# Designing an antibody Fv against a Bacteroidota helix-turn-helix regulator

An arginine stands out on the target, a helix-turn-helix transcriptional regulator from Bacteroidota: it projects from a helix and meets both chains of the starting antibody Fv. All structures and effects on binding here are computed, drawn from a model's judgment of the predicted interface rather than from measurement.

Target sequence: MNDKAYTKWEEMSDKSLLDTIGDFIQSHRLTQNKTQNQVAKDAGISRSTLSLLERGEKVRIDSLIQVLRVLHLLYIMDVFKIQQEISPIEYAKIKKKQRKQASHPKSKNNKKTDVEW

Starting Fv: VH: DVQLQESGPSLVKPSQTLSLTCSVTGDSITIGAVSWIRKFPGNRLEYMGYVTLLGVTGYNPSLKSRISITRDTSKNQYYLDLNSVTTEDTATYYCANTLRGYWGQGTLVTVSA VL: DIVLTQSPATLSVTPGNSVSLSCRASQSIGTALHWYQQKSHESPRLLIKAASTLDSGIPSRFSGSGSGTDFTLSINSVETEDFGMYFCQQDLLDIYTFGGGTKLEIK

Computed backbone of the complex, before any changes:
């Protein structure tokens, strides 16, 4: 198995990384049985822009996003999410400061309509 | 630094199946779609078809049901099968990623009795 | 089917002179036209992609132009290593076609 091609991203040139993105786009487009004209039209870009994208040439990032949208590939945006997590300790501190309100109404717990709360 | 190399028999008898292997090596071994192209005597090039990273194929209608392109991702190998060959299938066969300009060196296959 | 017609079939040139090779498409293909060089006993080498974009590592004496149906590959100051076959290729459709080629030979 090709075990490490993608784990060595830092060693790849910018062109090789662009080629990787282009290969991904083309393979999904072909798998969906769509022509470049079809995808470009739906993405609101020229066919030539899509061709350059697939060939690993420079394109605007918003063009990439529109192509990902048309091909239903926006799930990759999950890697860009910044986790917004309050630690249990920080959560307890927030609850403690709100105890005049929160300790009685179940609004923090009350979404469960645990009632009356 | 990607390299492609074709391998297989250099002589095939009419009516048999021509079977070739493309081996891909180098830094970027997850090459994109792999295509097969052949060059006839007289320098005419014909695009035969492709297989994508996801295993989906597209074939030149002129080859109809005679062609099959498959892959083994664990070996980084891509295969061409062309059924029921005739002397008109004599050509140099290339595997390639045409978008990247990566081509194998080609292998001459002669179809003769 | 998209047919690509290359002309001339053979072009004789003295090194140092400039040449232009023609490729005409049977229907408009926008800029979905690419140029390859192939020397004897070698695999095709991509020169120009998307009608006018030079591939990496290709000398700047090569250039491409055109869109729609009429395309030109130009070689400024031909060098002895430039002799060989030149093919245009379209990828408007995902089953590609190639032109019949132009042979560039020493005069």
């Amino acid at each position: 198995m090709n075990d490490k091609a993608y784990t060595k991203w830092e060693e790849m040139s910018d062109k090789s990384l662009l080629d990787t993105i282009g290969d991904f786009i083309q393979s999904h487009r072909l798998t969906q049985n769509k022509t470049q004209n079809q995808v470009a039209k739906d993405a609101g870009i020229s066919r030539s822009t899509l061709s350059l994208l697939e060939r690993g040439e420079k394109v605007r990032i918003d063009s990439l996003i529109q192509v990902l949208r048309v091909l239903h590939l926006l799930y990759i945006m999950d890697v860009f999410k910044i986790q917004q997590e309050i630690s249990p300790i920080e959560y307890a501190k927030i609850k403690k400061k709100q105890r005049k309100q929160a300790s009685h109404p179940k609004s923090k717990n009350n979404k469960k309509t645990d009632v009356e709360w | 630094d990607v390299q492609l190399q074709e391998s297989g028999p250099s002589l095939v008898k009419p009516s048999q199946t021509l079977s070739l292997t493309c081996s891909v090596t180098g830094d970027s071994i997850t090459i994109g779609a792999v295509s097969w192209i052949r060059k006839f005597p007289g320098n005419r090039l014909e695009y035969m078809g492709y297989v994508t990273l996801l295993g989906v194929t597209g074939y030149n209608p002129s080859l109809k049901s005679r062609i099959s392109i498959t892959r083994d991702t664990s070996k980084n190998q891509y295969y061409l099968d062309l059924n029921s060959v005739t002397t008109e299938d004599t050509a140099t066969y290339y595997c390639a990623n045409t978008l990247r300009g990566y081509w194998g060196q080609g292998t001459l296959v002669t179809v003769s009795a | 089917d998209i047919v690509l017609t290359q002309s001339p079939a053979t072009l004789s040139v003295t090194p140092g002179n400039s040449v232009s090779l023609s490729c005409r498409a049977s229907q408009s293909i926008g800029t979905a036209l690419h140029w390859y060089q192939q020397k004897s006993h070698e695999s095709p080498r991509l020169l120009i992609k998307a009608a006018s974009t030079l591939d990496s590592g290709i000398p700047s004496r090569f250039s491409g132009s055109g869109s729609g149906t009429d395309f030109t590959l130009s070689i400024n100051s031909v060098e002895t290593e430039d002799f060989g076959m030149y093919f245009c290729q379209q990828d408007l459709l995902d089953i590609y076609t190639f032109g019949g080629g132009t042979k560039l030979e020493i005069k």

Numbering is sequential along each chain and follows no antibody scheme. The arginine, target R55, pairs with VL D91 and hydrogen-bonds to VL H34. Each trial mutates the baseline, the best design so far, and is compared with it.

1. What does VH T52->D/L99->K do? It is predicted to weaken binding. In CDR-H2, threonine rests against target S27 and L30, while aspartate keeps only S27. In CDR-H3, lysine retains leucine's contacts with target Q26 and R55 but loses E54. A carboxylate may be a poor neighbor for the nonpolar L30, though either mutation could contribute.

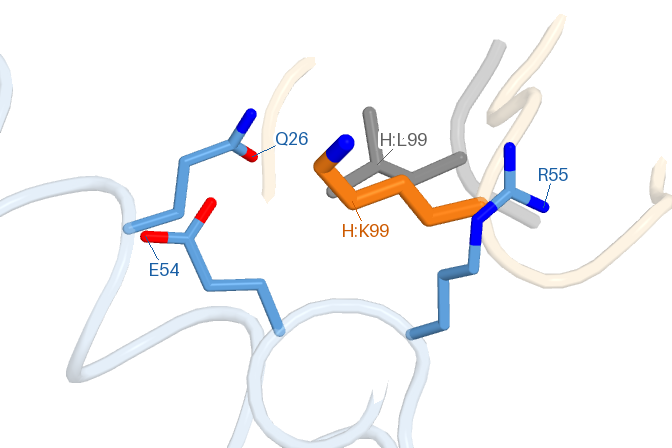
VH L99->K near target Q26, E54 and R55, with the old side chain gray, the new one orange and target residues blue. These views use one predicted model apiece and draw its polar contacts as dashes; some don't hold up in repeat predictions, and the text doesn't count them.

2. How does VH I29->W/A33->P fare? It performs about the same in silico, so the baseline stays. In CDR-H1, tryptophan reaches target W9 and M12, where isoleucine has no lasting contact. Alanine only grazes target Q26 and S27, whereas proline settles against Q26 and L30. The added contacts bring no clear predicted benefit.

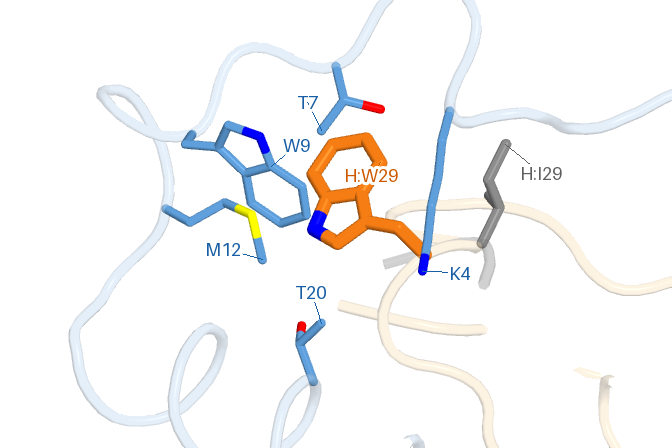
VH I29->W near target W9 and M12, with the old binder overlaid on the new pose.

3. What follows from VH T30->S/L99->K? Predicted binding is essentially unchanged, and neither mutation is kept. Serine in CDR-H1 brushes target D23, as threonine does. Lysine again keeps target Q26 and R55 without E54, and VL K49 stops packing against target E57. Lysine thus seems tolerable, casting suspicion on the aspartate in trial 1.

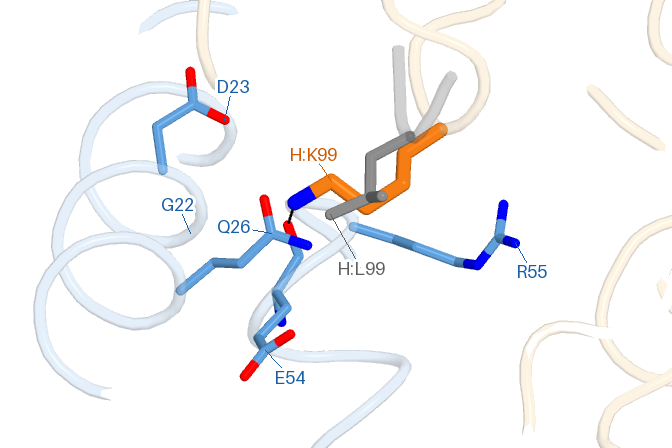
VH L99->K among target D23, Q26, E54 and R55.

4. Does VH N97->Y/VL D94->E help or hurt? The pair underperforms in silico. Tyrosine in CDR-H3 turns a faint contact with target D23 into packing and a hydrogen bond. Glutamate in CDR-L3 preserves aspartate's salt bridge to target R29 and its contact with L30. These contacts do not explain the decline.

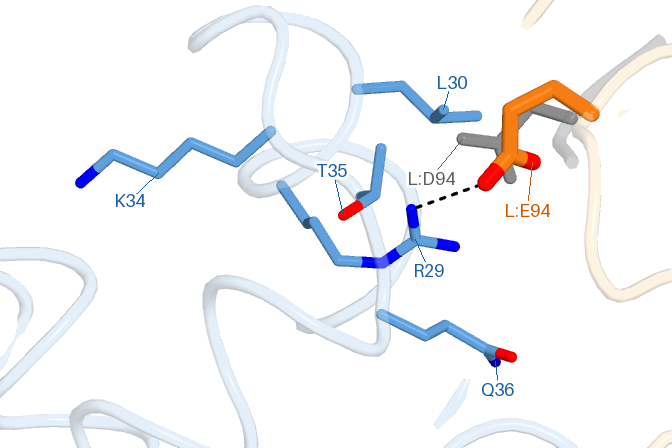
VL D94->E beside target R29, L30 and K34.

5. What is the effect of VH V56->I/L99->E? It is predicted to weaken binding greatly. Isoleucine in CDR-H2 lies against target T31, like valine. Glutamate hydrogen-bonds to target Q26 and, through its backbone, to R55, but loses leucine's contact with E54. An acid may be unwelcome so near that target glutamate, although the isoleucine's share is unknown.

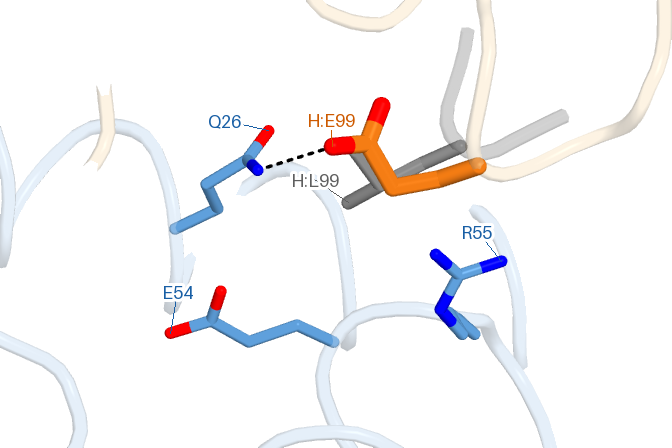
VH L99->E with target Q26, E54 and R55.

6. And VH V56->L/L99->M? This variant underperforms by a wide margin in silico. VH position 56 trades target T31 for L30, while methionine keeps Q26, E54 and R55 and adds a backbone hydrogen bond to R55. Leaving T31 may matter, but the contacts hardly account for so large a drop.

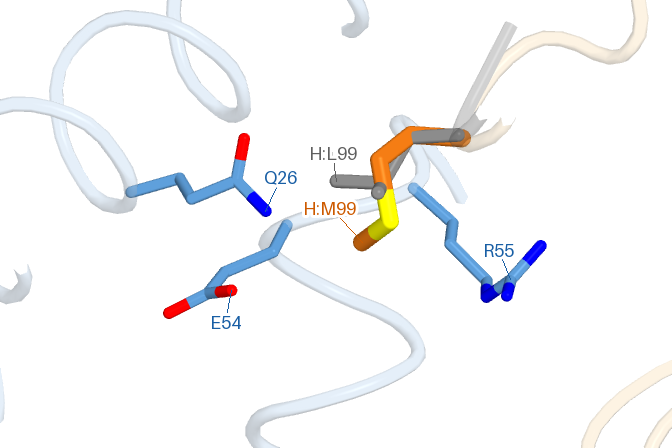
VH L99->M with target Q26, E54 and R55.

7. What happens with VH R100->M/VL L92->D? Binding is predicted to weaken sharply, and the variant cannot be placed reliably on the target. In the baseline, the CDR-H3 arginine forms salt bridges with target D19 and D23, which methionine cannot do. The CDR-L3 leucine merely skims target N37 and R47. Lost charge pairing is a plausible cause, though it is not isolated.

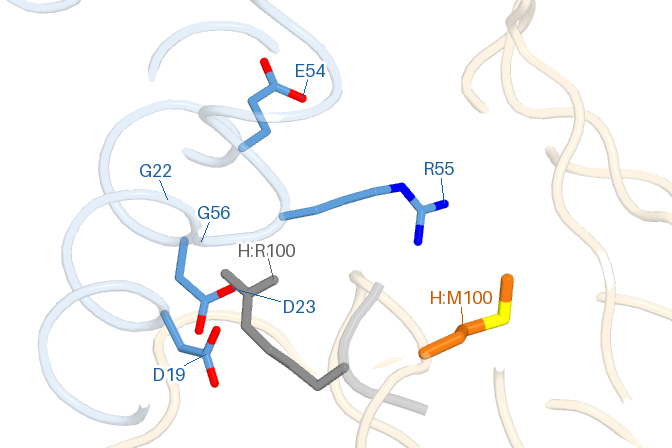
VH R100->M near target D19, D23, E54 and R55.

8. How does VH Y50->T/VL T31->V compare? In silico, it underperforms the baseline. The CDR-H2 tyrosine covers target L30, while the smaller threonine finds no stable partner. Valine in CDR-L1 firms up a faint contact with target S48, and further contacts form elsewhere. These gains may not repay the loss of an aromatic ring against leucine.

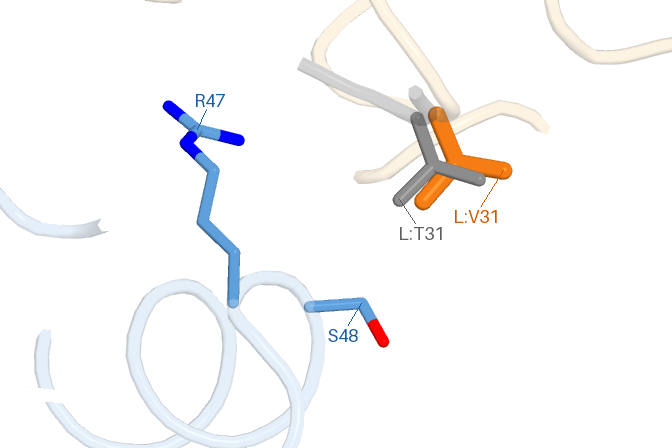
VL T31->V beside target R47 and S48.

9. What comes of VH V56->T/L99->K? The pair is predicted to strengthen binding and becomes the baseline. Threonine, shaped much like valine but carrying a hydroxyl, keeps the packing against target T31 and adds a hydrogen bond to it. Lysine lies along target Q26 and R55 despite the like charge, and VL L92 now leans on target R47. Since lysine brings no gain in its earlier pairings, threonine is the likelier source, though it is never tested alone.

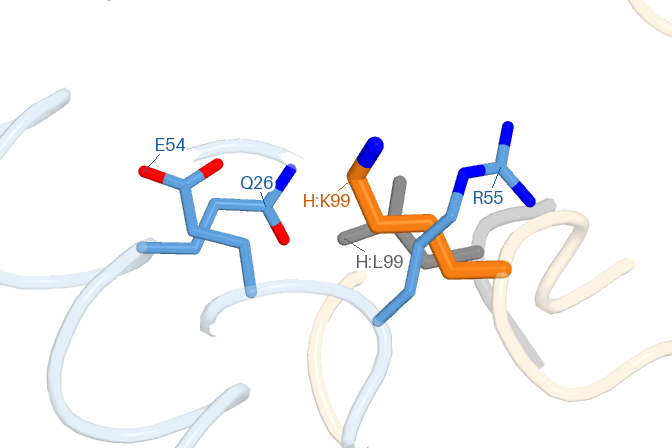
VH L99->K next to target Q26, E54 and R55.

10. Where does VH T30->S/R100->E lead? It underperforms severely in silico. Serine adds only a glancing contact with target D23. Glutamate puts a negative charge beside target D19 and D23, where arginine forms salt bridges. Repulsion probably drives the loss, even though VH K99 picks up a bridge to D23.

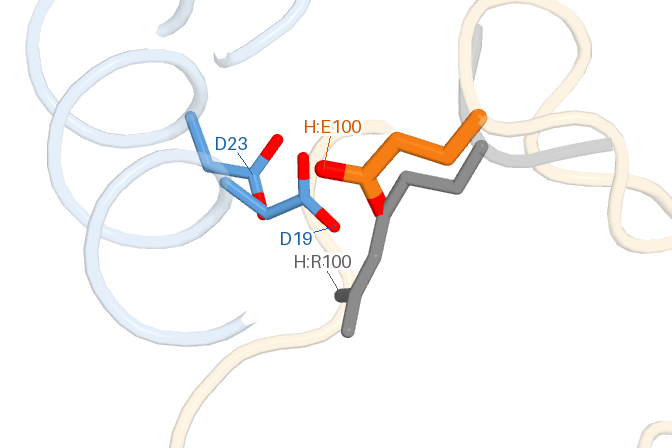
VH R100->E facing target D19 and D23.

11. What does VL H34->E/L92->K change? Predicted binding weakens. In CDR-L1, glutamate replaces histidine's hydrogen bond to target R55 with a salt bridge. Lysine gives up leucine's packing against target R47 and only brushes N37. That lost packing, or the cost of removing water from another acid near R55, could outweigh the new bridge.

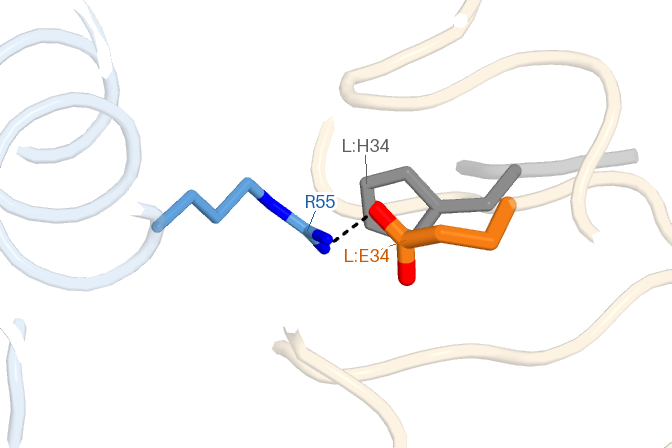
VL H34->E beside target R55.

12. How does the Fv respond to VL D91->Q/D94->Y? It underperforms heavily in silico, with no dependable model of the complex. In the baseline, these CDR-L3 aspartates pair with target R55 and R29, respectively. Both replacements are neutral, so the missing salt bridges are a likely reason, though their shares cannot be separated.

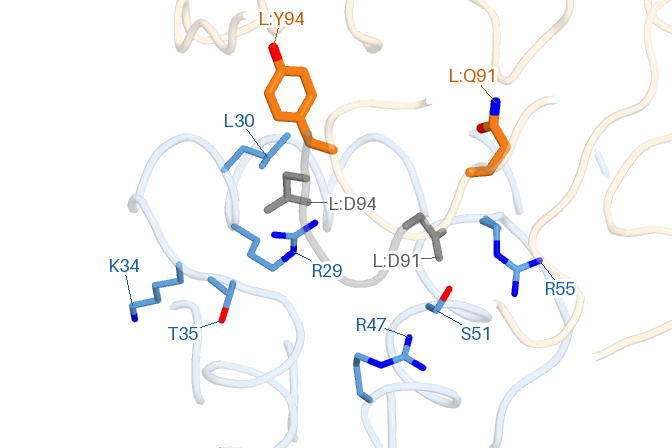
VL D91->Q/D94->Y with target R29, L30, S51 and R55.

13. What about VL A32->D/D94->Y? A large weakening of binding is predicted, and the bound arrangement is uncertain. The CDR-L1 alanine sits at the edge of target R47, where an acid might seem attractive. Tyrosine, however, again removes the charge that pairs with target R29. This shared mutation suggests that VL D94 matters, without clearing the new aspartate.

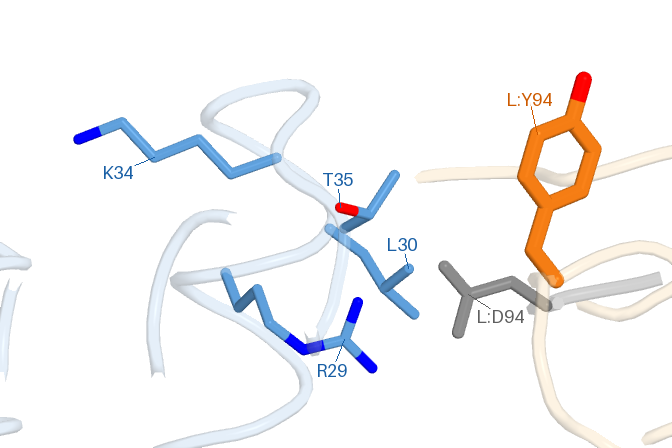
VL D94->Y near target R29 and L30, with the variant overlaid on the earlier design's pose.

14. Does VH L53->S/VL L92->Y help or hurt? It outperforms the baseline in silico, and both mutations carry forward. Tyrosine keeps leucine's packing against target R47 and adds a hydrogen bond to N37. Serine in CDR-H2 gives up packing against target D23 and S27. Elsewhere, VH K99 gains a backbone hydrogen bond to target R55, and VH L54 leaves target T31. A ring suits arginine's flat charged group and a hydroxyl suits asparagine, but serine may contribute too.

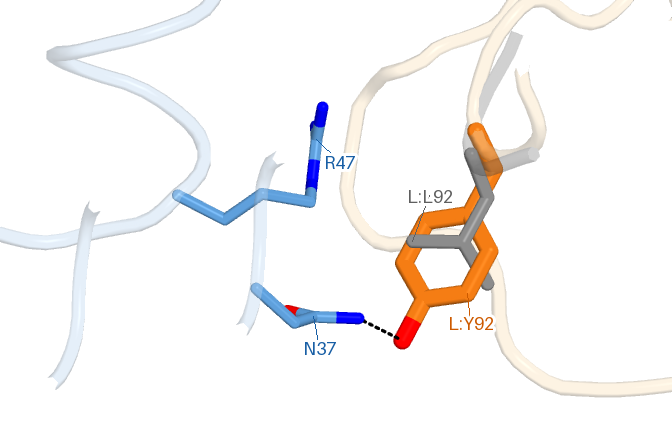
VL L92->Y with target N37 and R47.

15. What results from VH L54->A/VL I29->L? The mutations are predicted to weaken binding. The CDR-H2 leucine rests on target S27 and H28, whereas alanine scarcely reaches S27 and T31. In CDR-L1, either side chain only grazes target R47, so the lost VH packing seems the better explanation.

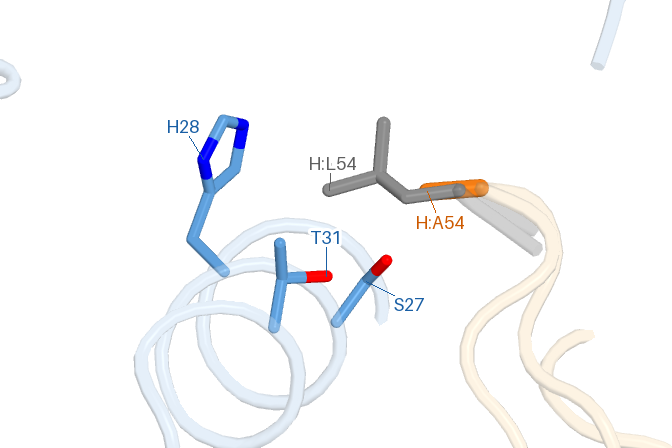
VH L54->A near target S27, H28 and T31.

16. How does VH T52->L/L54->R turn out? It underperforms greatly in silico and yields no trustworthy pose. The baseline's threonine fits against target S27 and L30, and its leucine against S27 and H28. Larger side chains might crowd this helix, but there are no reliable new contacts to check that against.

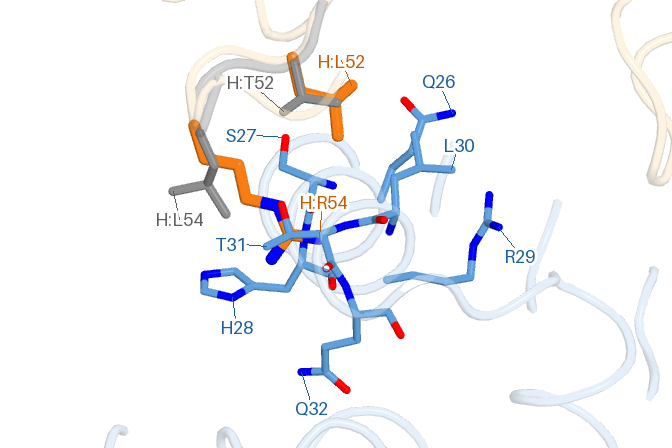
VH T52->L/L54->R near target S27, H28 and L30, with the variant overlaid on the earlier design's pose.

17. What does VL D91->E/D94->M do? It is predicted to weaken binding markedly, leaving the Fv's placement unresolved. Glutamate retains the charge that pairs with target R55 but lengthens its reach. Methionine could in principle touch target L30, yet cannot form a salt bridge with R29. Every variant lacking an acid at VL 94 fares much worse, although each carries another mutation.

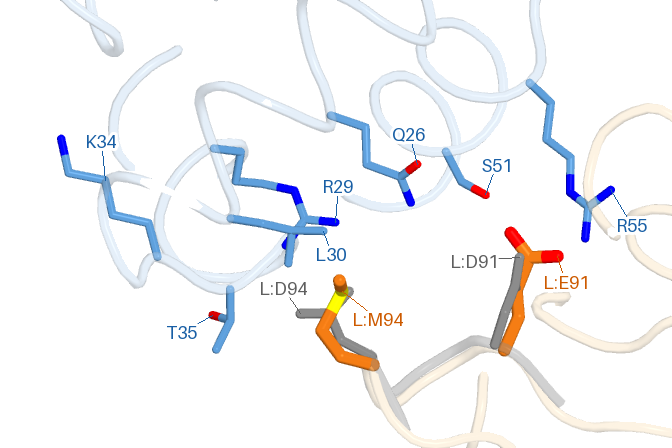
VL D91->E/D94->M near target R29, L30 and R55, with the variant overlaid on the earlier design's pose.

18. And VH I31->T/VL Y92->K? The variant underperforms in silico. Threonine in CDR-H1 gains just a faint contact with target D23. Lysine loses tyrosine's hydrogen bond to target N37 and its packing against R47. As in trial 11, a positive side chain may sit poorly beside that arginine.

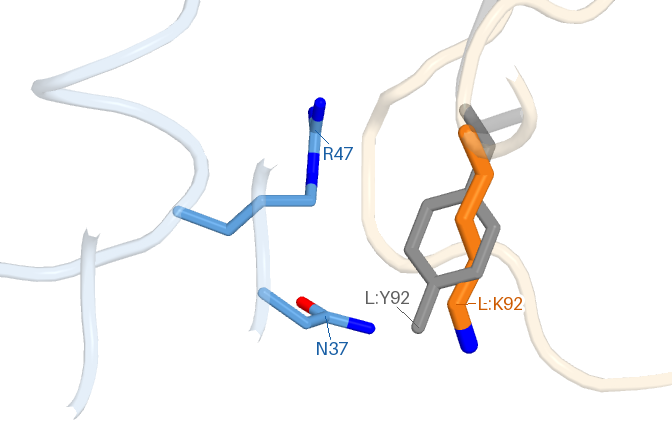
VL Y92->K with target N37 and R47.

The best design overall comes from trial 14 and carries VH L53->S/V56->T/L99->K with VL L92->Y. It far outperforms the starting Fv in silico, and its interface is predicted with confidence.

Final Fv: VH: DVQLQESGPSLVKPSQTLSLTCSVTGDSITIGAVSWIRKFPGNRLEYMGYVTSLGTTGYNPSLKSRISITRDTSKNQYYLDLNSVTTEDTATYYCANTKRGYWGQGTLVTVSA VL: DIVLTQSPATLSVTPGNSVSLSCRASQSIGTALHWYQQKSHESPRLLIKAASTLDSGIPSRFSGSGSGTDFTLSINSVETEDFGMYFCQQDYLDIYTFGGGTKLEIK

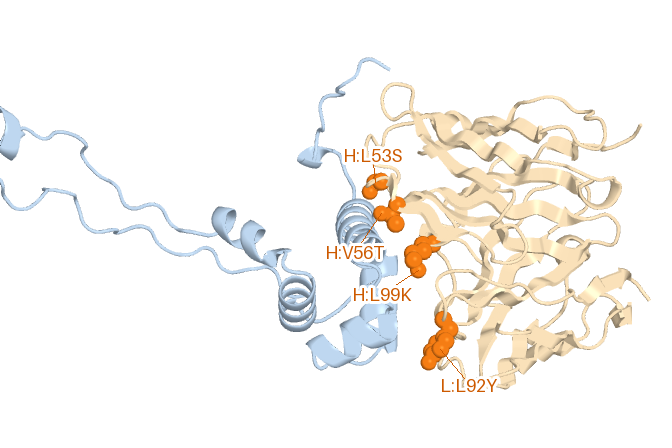
The whole final complex, with the target pale blue, the binder pale orange and side chains that differ from the start as orange spheres.

The predictions favor a binder that complements this target's charges: arginine at VH 100 for target D19, aspartate at VL 94 for target R29, and aspartate at VL 91 with histidine at VL 34 for target R55. The framework residue VL K49 pairs with target E57, though no trial tests it. Along the target helix from S27 to T31, they favor close packing by VH Y50, T52 and L54, with a small hydrogen-bonding threonine at VH 56. Tyrosine at VL 92 suits target N37 and R47, and the favored design accommodates serine at VH 53 and lysine at VH 99.

Because the mutations come in pairs, preferences at single positions remain inferences. With that limit, the predictions argue against acids at VH 52, 99 or 100, neutral replacements at VL 94, lysine at VL 92, and smaller side chains at VH 50 or 54. Extra contacts alone are no assurance of stronger predicted binding.